Side-chain swaps in a minibinder against a DUF2493 domain-containing protein

The target is a bacterial DUF2493 domain-containing protein.

Target sequence: MRTIIAGSRNFNDYELLCAVIESCPWEITTIVSGKARGADSLGEKYAKDNDIPVDEFPANWNLHGKGAGPIRNQQMAENAEALIVLWDGISTGTKDMISRARKSNLKIMIYIYTTGKLVFN

Starting minibinder sequence: EVEFDAREFFLKALKKFLERTGLLPYSEELGKAMFDSMSEEEQVRFAVKAYNNGNTDSSEVREELREILRKFLQ

Co-folded model of the target and the binder:
């Protein structure tokens, strides 16, 4: 499945990200990246370390200004089948990505690393 | 959607395991100590494995709990 790896920009635990990705119950054929810092960047590193192709969706701040993040998140939701999230439970950019993935009926796995909670659909 | 706490899920699974095997008496204190001895990576892997097996009492979950217990008592 084409899988978005997303989460908080401050997330920096590569081994935990690997554990979460490797635990998912579907085969990952492509990693979809929003090109943000934190979880997005570590997802790209996982893809490189495991020879998984990456499809990049950078936000276009010059074209869309403040709306670039949500537009990029919508583009990813339309071009993926699943979402894996490493979330602090607070980040609004991550909340926006989750909301769009739900609306697009993606498979979802969320780990809220500040509480130890898991969310699946 | 399903939401659950990895710690609470582990405690439920461990209680069933110890009740069936009789290896040790279950207590919440034992269960919390065992869970806290695991790395966060191990905690997540267990929770997802138990979820994917559809219950806390599959043979795969029992094998995992047996290994966790072995490491804890070492």

The structures and binding effects described here may be plausible, but all are computed predictions and none is measured.

Q: In the binder's third helix, R45 rests against target A19 and forms a salt bridge with target E22. What does R45H do?

A: It is predicted to weaken binding, so R45 stays. Histidine only grazes target S23. Being shorter and mostly uncharged, it probably cannot replace arginine's reach or its attraction to the acidic side chain.

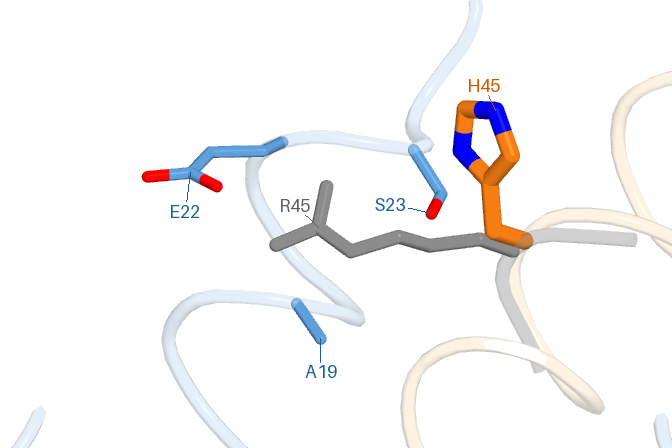
R45H beside target A19, E22 and S23, with the old side chain gray, the new one orange and target residues blue. Dashes in these pictures mark polar contacts in a single prediction; the text counts only contacts that most of the models share.

Q: Binder E3, in the first strand, lies against target V119. What happens with E3G?

A: The swap is predicted to diminish binding sharply and is dropped. No reliable bound arrangement emerges, so there are no new contacts to read. Glycine has no side chain and makes the backbone flexible, which may unsettle a strand that pairs with the target's own.

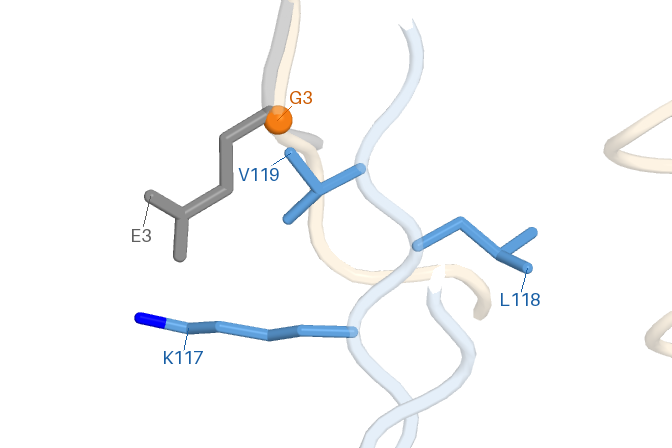
E3G with target K117, L118 and V119.

Q: At the start of the binder's first helix, A6 makes a backbone hydrogen bond to target G116. How does A6V fare?

A: Valine is predicted to strengthen binding, and this becomes the best design so far. The hydrogen bond remains, and the side chain now presses against target G116 and L118. Its extra methyl groups likely fill space that alanine leaves open.

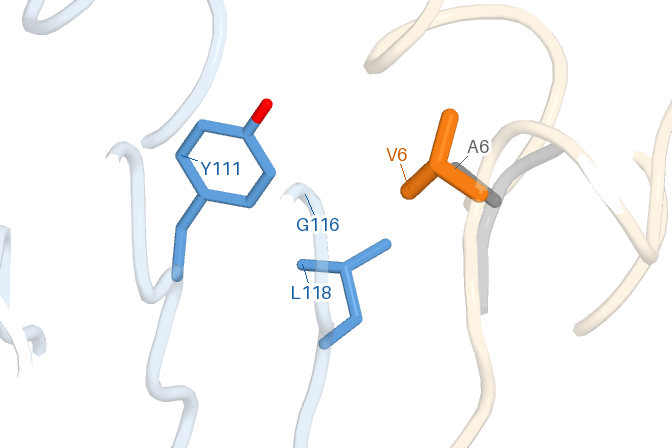
A6V with target Y111, G116 and L118.

Q: Binder E41, in the third helix, touches target E15 and A19, with its negative charge close to those of target D13 and E15. What follows from E41I?

A: Predicted binding is about the same, and E41 stays. Isoleucine contacts target E15, L16 and A19. Elsewhere, binder V48 meets target M109, and binder N52 hydrogen-bonds to the backbone of target S23. These contacts do not explain why removing a like charge brings no gain.

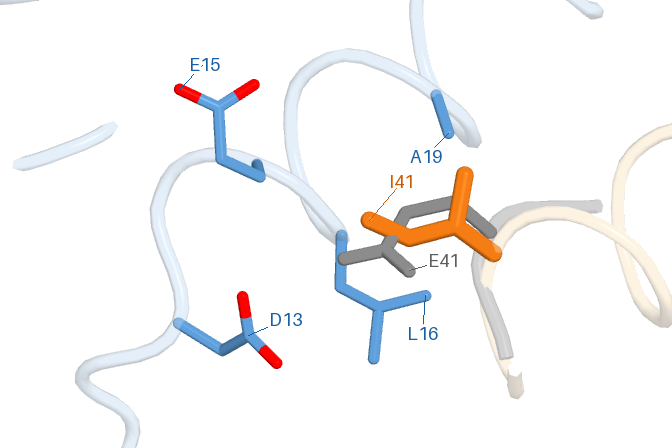
E41I with target D13, E15, L16 and A19.

Q: Next door, binder E40 also sits near the negative charge of target D13. It touches target L16 and Y111 and hydrogen-bonds to the latter. What is the effect of E40P?

A: This swap is predicted to boost binding and joins A6V in the best design so far. Proline retains only the contact with target L16. Binder V2 gains packing with target F120, and binder V44 with target L16, while binder E1 loses packing with target R102 and F120, and binder V6 with target L118. Relief from charge repulsion and a stiffer local backbone may together outweigh the lost hydrogen bond.

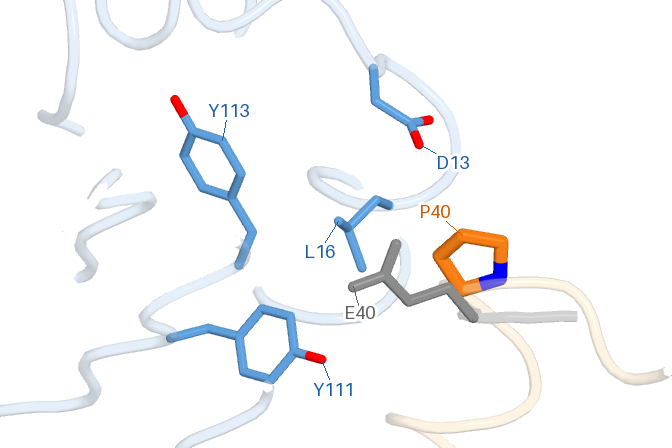
E40P with target D13, L16, Y111 and Y113.

Q: Binder V6 now leans on target G116 and shares a backbone hydrogen bond with it. With P40 in place, what does V6A do?

A: Returning to alanine is predicted to weaken binding greatly, so V6 is kept. The hydrogen bond survives without the packing. Binder V2 and V44 lose their recently gained contacts, although binder E1, E41 and V48 pick up others. Together with the earlier trial here, this suggests that valine's bulk helps seat the binder.

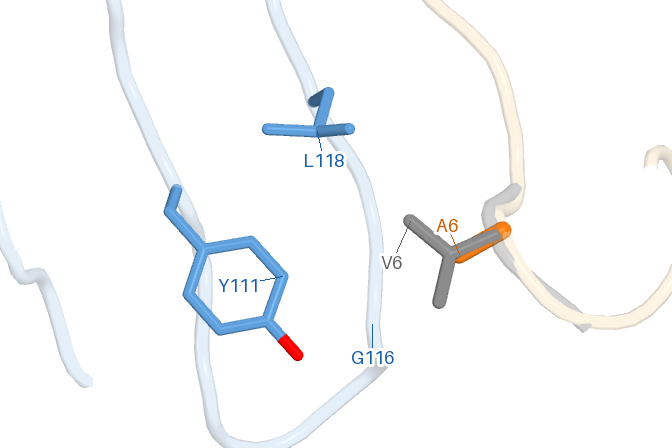
V6A with target Y111, G116 and L118.

Q: In the binder's strand, V2 meets target F120 through both a backbone hydrogen bond and side-chain packing. What comes of V2Q?

A: Glutamine is predicted to diminish binding and is set aside. It keeps the hydrogen bond but loses the packing, probably because a polar amide suits the aromatic ring less well. Nearby, binder E1 comes against target F120, and a salt bridge to target K117 passes from binder E3 to D5.

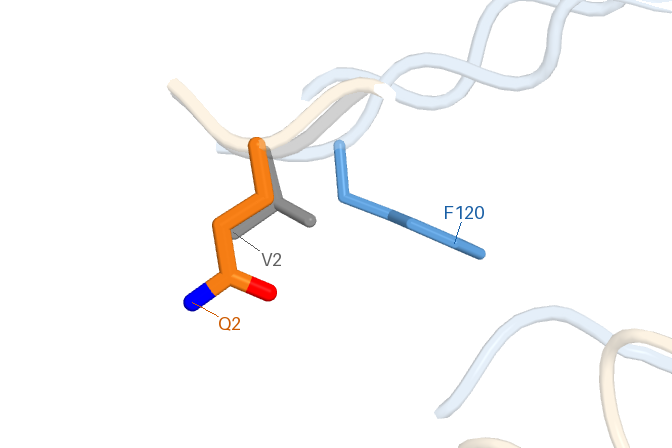
V2Q with target F120.

Q: In the best design so far, binder E41 touches target E15 and remains near target D13. What if E41K reverses its charge?

A: The reversal is predicted to weaken binding by a large margin, and E41 stays. Lysine touches target A19 and forms a salt bridge with target E22, but binder P40 and V44 come away from target L16, and binder V2 stops packing with target F120. Since isoleucine is tolerated here, losing the acid is unlikely to be the cause. The new charge pair may instead pull the helix off its hydrophobic contacts.

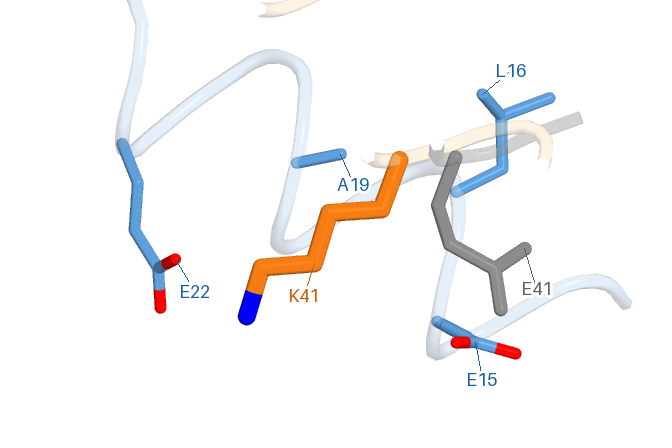
E41K with target E15, L16, A19 and E22.

Q: Binder F4, in the strand, makes a backbone hydrogen bond to target L118 and lays its ring against target L118 and F120. How does F4L compare?

A: It is predicted to strengthen binding and is carried forward with A6V and E40P. Leucine keeps the hydrogen bond and packing with target L118 but no longer reaches target F120. The smaller hydrophobic side chain may fit more easily, though the contacts alone do not account for the gain.

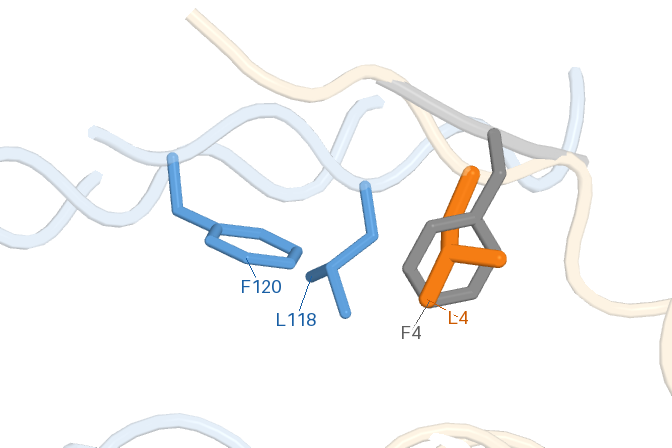
F4L with target L118 and F120.

Q: Binder V2 still lies against target F120 and bonds to its backbone. What does a trial of V2W show?

A: Tryptophan is predicted to diminish binding, so valine remains. Both kinds of contact persist, leaving no obvious cause. As glutamine also falls short, one possibility is that this position prefers valine's compact, branched shape, which suits strands.

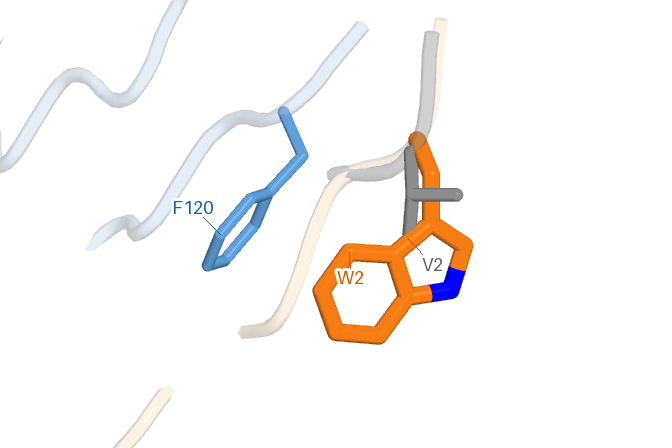
V2W with target F120.

Q: From the third helix, binder Y51 also rests on target F120. What happens with Y51E?

A: This trial's swap is predicted to weaken binding severely and is not kept. Glutamate still reaches target F120, but binder L4 loses its packing with target L118. A charged carboxylate is probably a poor substitute for an aromatic ring against this nonpolar surface.

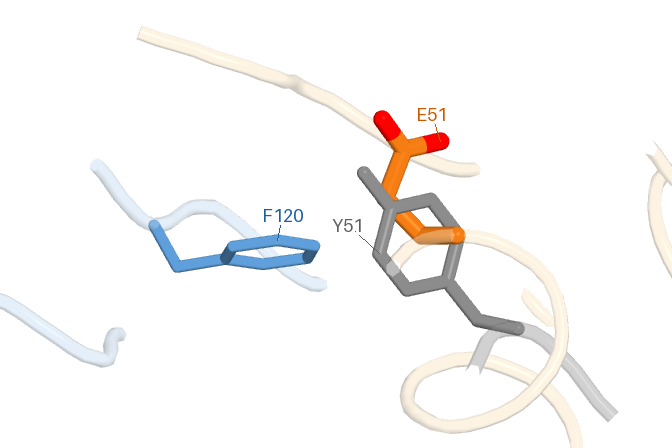
Y51E with target F120.

Q: Starting again from binder Y51 against target F120, what does Y51D do?

A: Aspartate, too, is predicted to diminish binding greatly, and Y51 stays. The shorter acid makes no lasting contact with the target. Binder V44 leaves target L16, and binder E41 is no longer close to target D13. Both acids remove a ring and add a charge, so either change could be responsible.

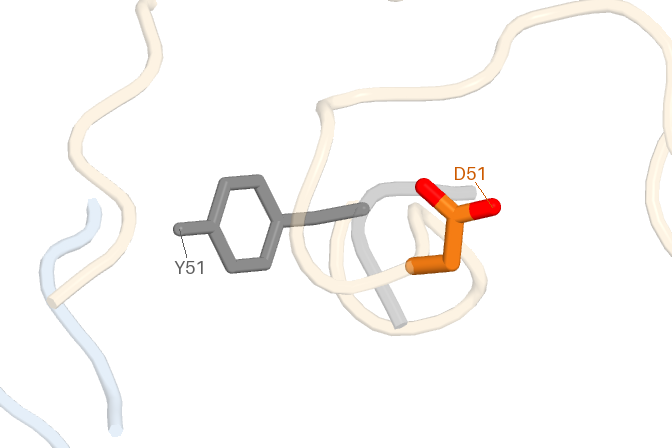
Y51D, with the old binder laid onto the new pose and no target residue close enough to be drawn.

Q: Binder E3 continues to lie against target V119. What is the result of E3W?

A: Predicted binding is essentially unchanged, so E3 is retained. Tryptophan touches target V119 as glutamate does. Set beside the glycine trial, this suggests that having a side chain here matters more than its chemistry.

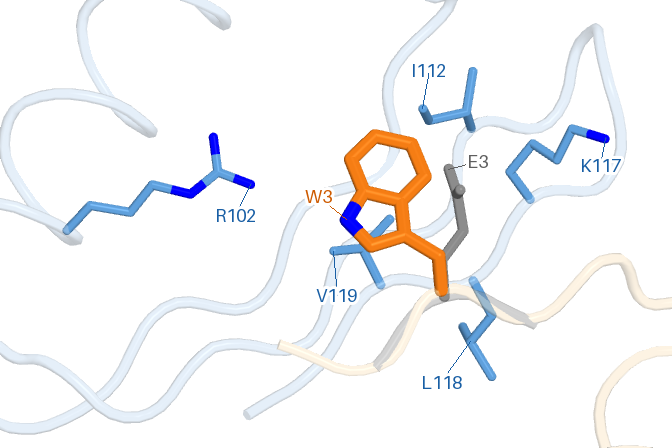
E3W with target R102, I112, K117, L118 and V119.

Q: Binder V48, in the third helix, sits against target S23. How does V48D fare?

A: It is predicted to weaken binding drastically and is discarded. The binder cannot be placed on the target with any certainty. A plausible reason is the cost of burying a charge between the chains, near the nonpolar target L118.

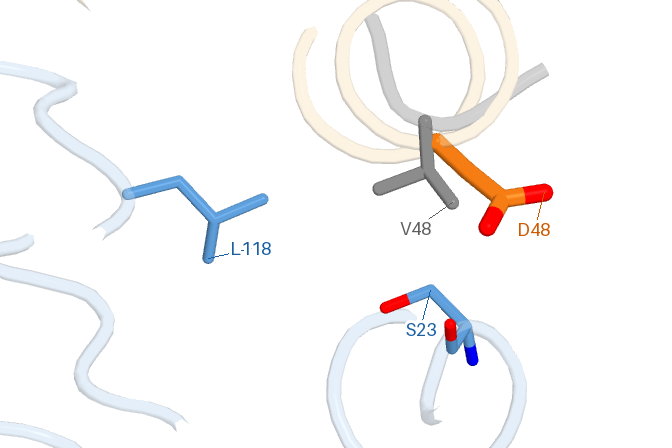
V48D with target S23 and L118.

Q: At the binder's N-terminus, E1 forms a salt bridge with target R102 and touches target V119. What follows from E1A?

A: Trimming this side chain is predicted to diminish binding, so E1 stays. Alanine only brushes target V119, F120 and N121. The lost salt bridge likely helps tether this end of the chain.

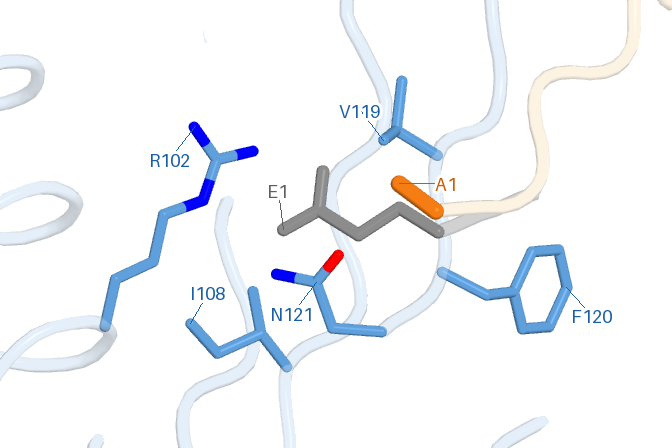
E1A with target R102, I108, V119, F120 and N121.

Q: Binder V44, in the third helix, nestles against target L16 and Y111. What does V44F do?

A: The swap is predicted to leave binding much as it is, and V44 remains. Phenylalanine keeps both partners and also reaches target A19, V20, S23 and L118, while binder V6 meets target Y111. However, binder P40 loses target L16, and binder E41 trades a nearby like charge at target D13 for one at E15. The shifts needed to house the ring may cancel its added packing.

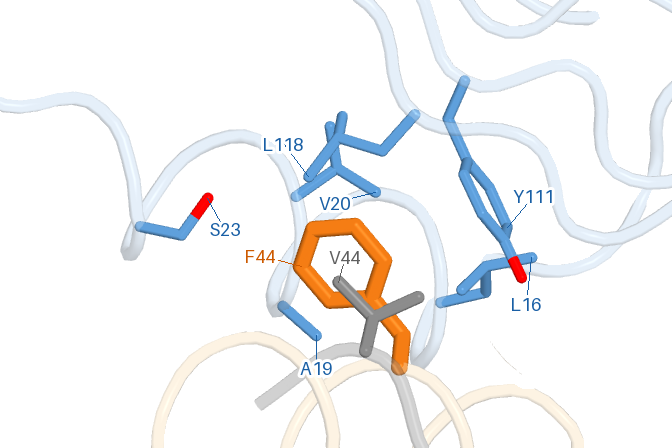
V44F with target L16, A19, V20, S23, Y111 and L118.

Q: Binder V48 still has target S23 as its partner. What comes of V48L?

A: Little changes in predicted binding, and the best design so far keeps V48. Leucine touches target S23, M109 and L118, and binder V6 regains target L118. Given the aspartate trial, nonpolar character seems to count for more here than extra reach.

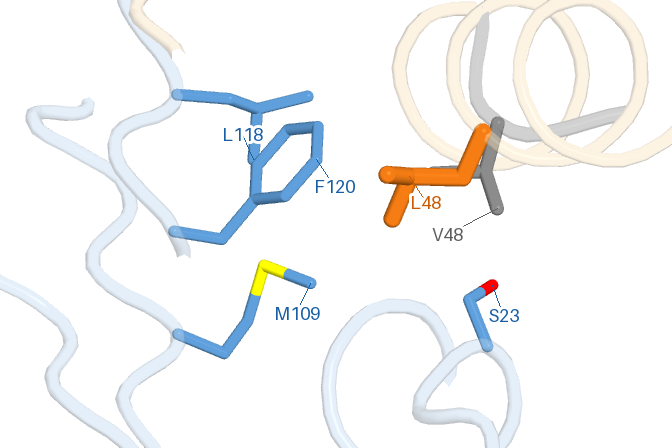
V48L with target S23, M109, L118 and F120.

The best design overall carries F4L/A6V/E40P. This combination is predicted to strengthen binding greatly over the starting design, and its interface is modelled with confidence.

Final sequence: EVELDVREFFLKALKKFLERTGLLPYSEELGKAMFDSMSPEEQVRFAVKAYNNGNTDSSEVREELREILRKFLQ

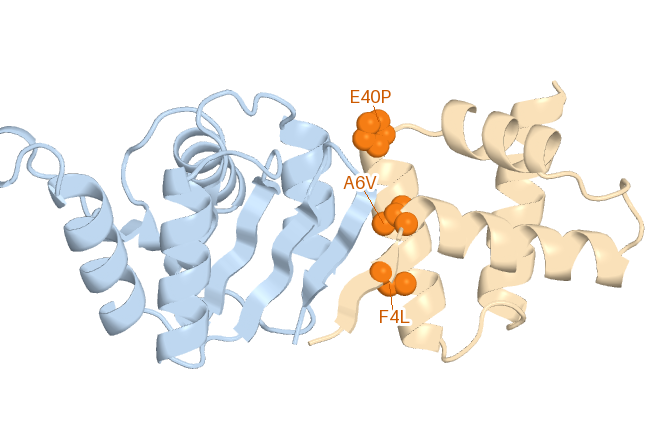
The whole final complex, with the target pale blue, the binder pale orange and the side chains that differ from the start as orange spheres.

Against this target, the predictions favor a binder whose positions 2, 4 and 6 make backbone hydrogen bonds to target F120, L118 and G116. Modest hydrophobic side chains do best there: valine, leucine and valine, respectively. Binder position 3 accepts glutamate or tryptophan, and glutamate at position 1 supplies a salt bridge to target R102.

Along the binder's third helix, they favor proline at 40 against target L16, nonpolar residues at 44 and 48, arginine at 45 to pair with target E22, and tyrosine at 51 against target F120. Larger nonpolar side chains at 44 and 48 add contacts without a predicted benefit. The binder residues most strongly disfavored are glycine at 3, alanine at 6, lysine at 41, aspartate at 48 and either acid at 51.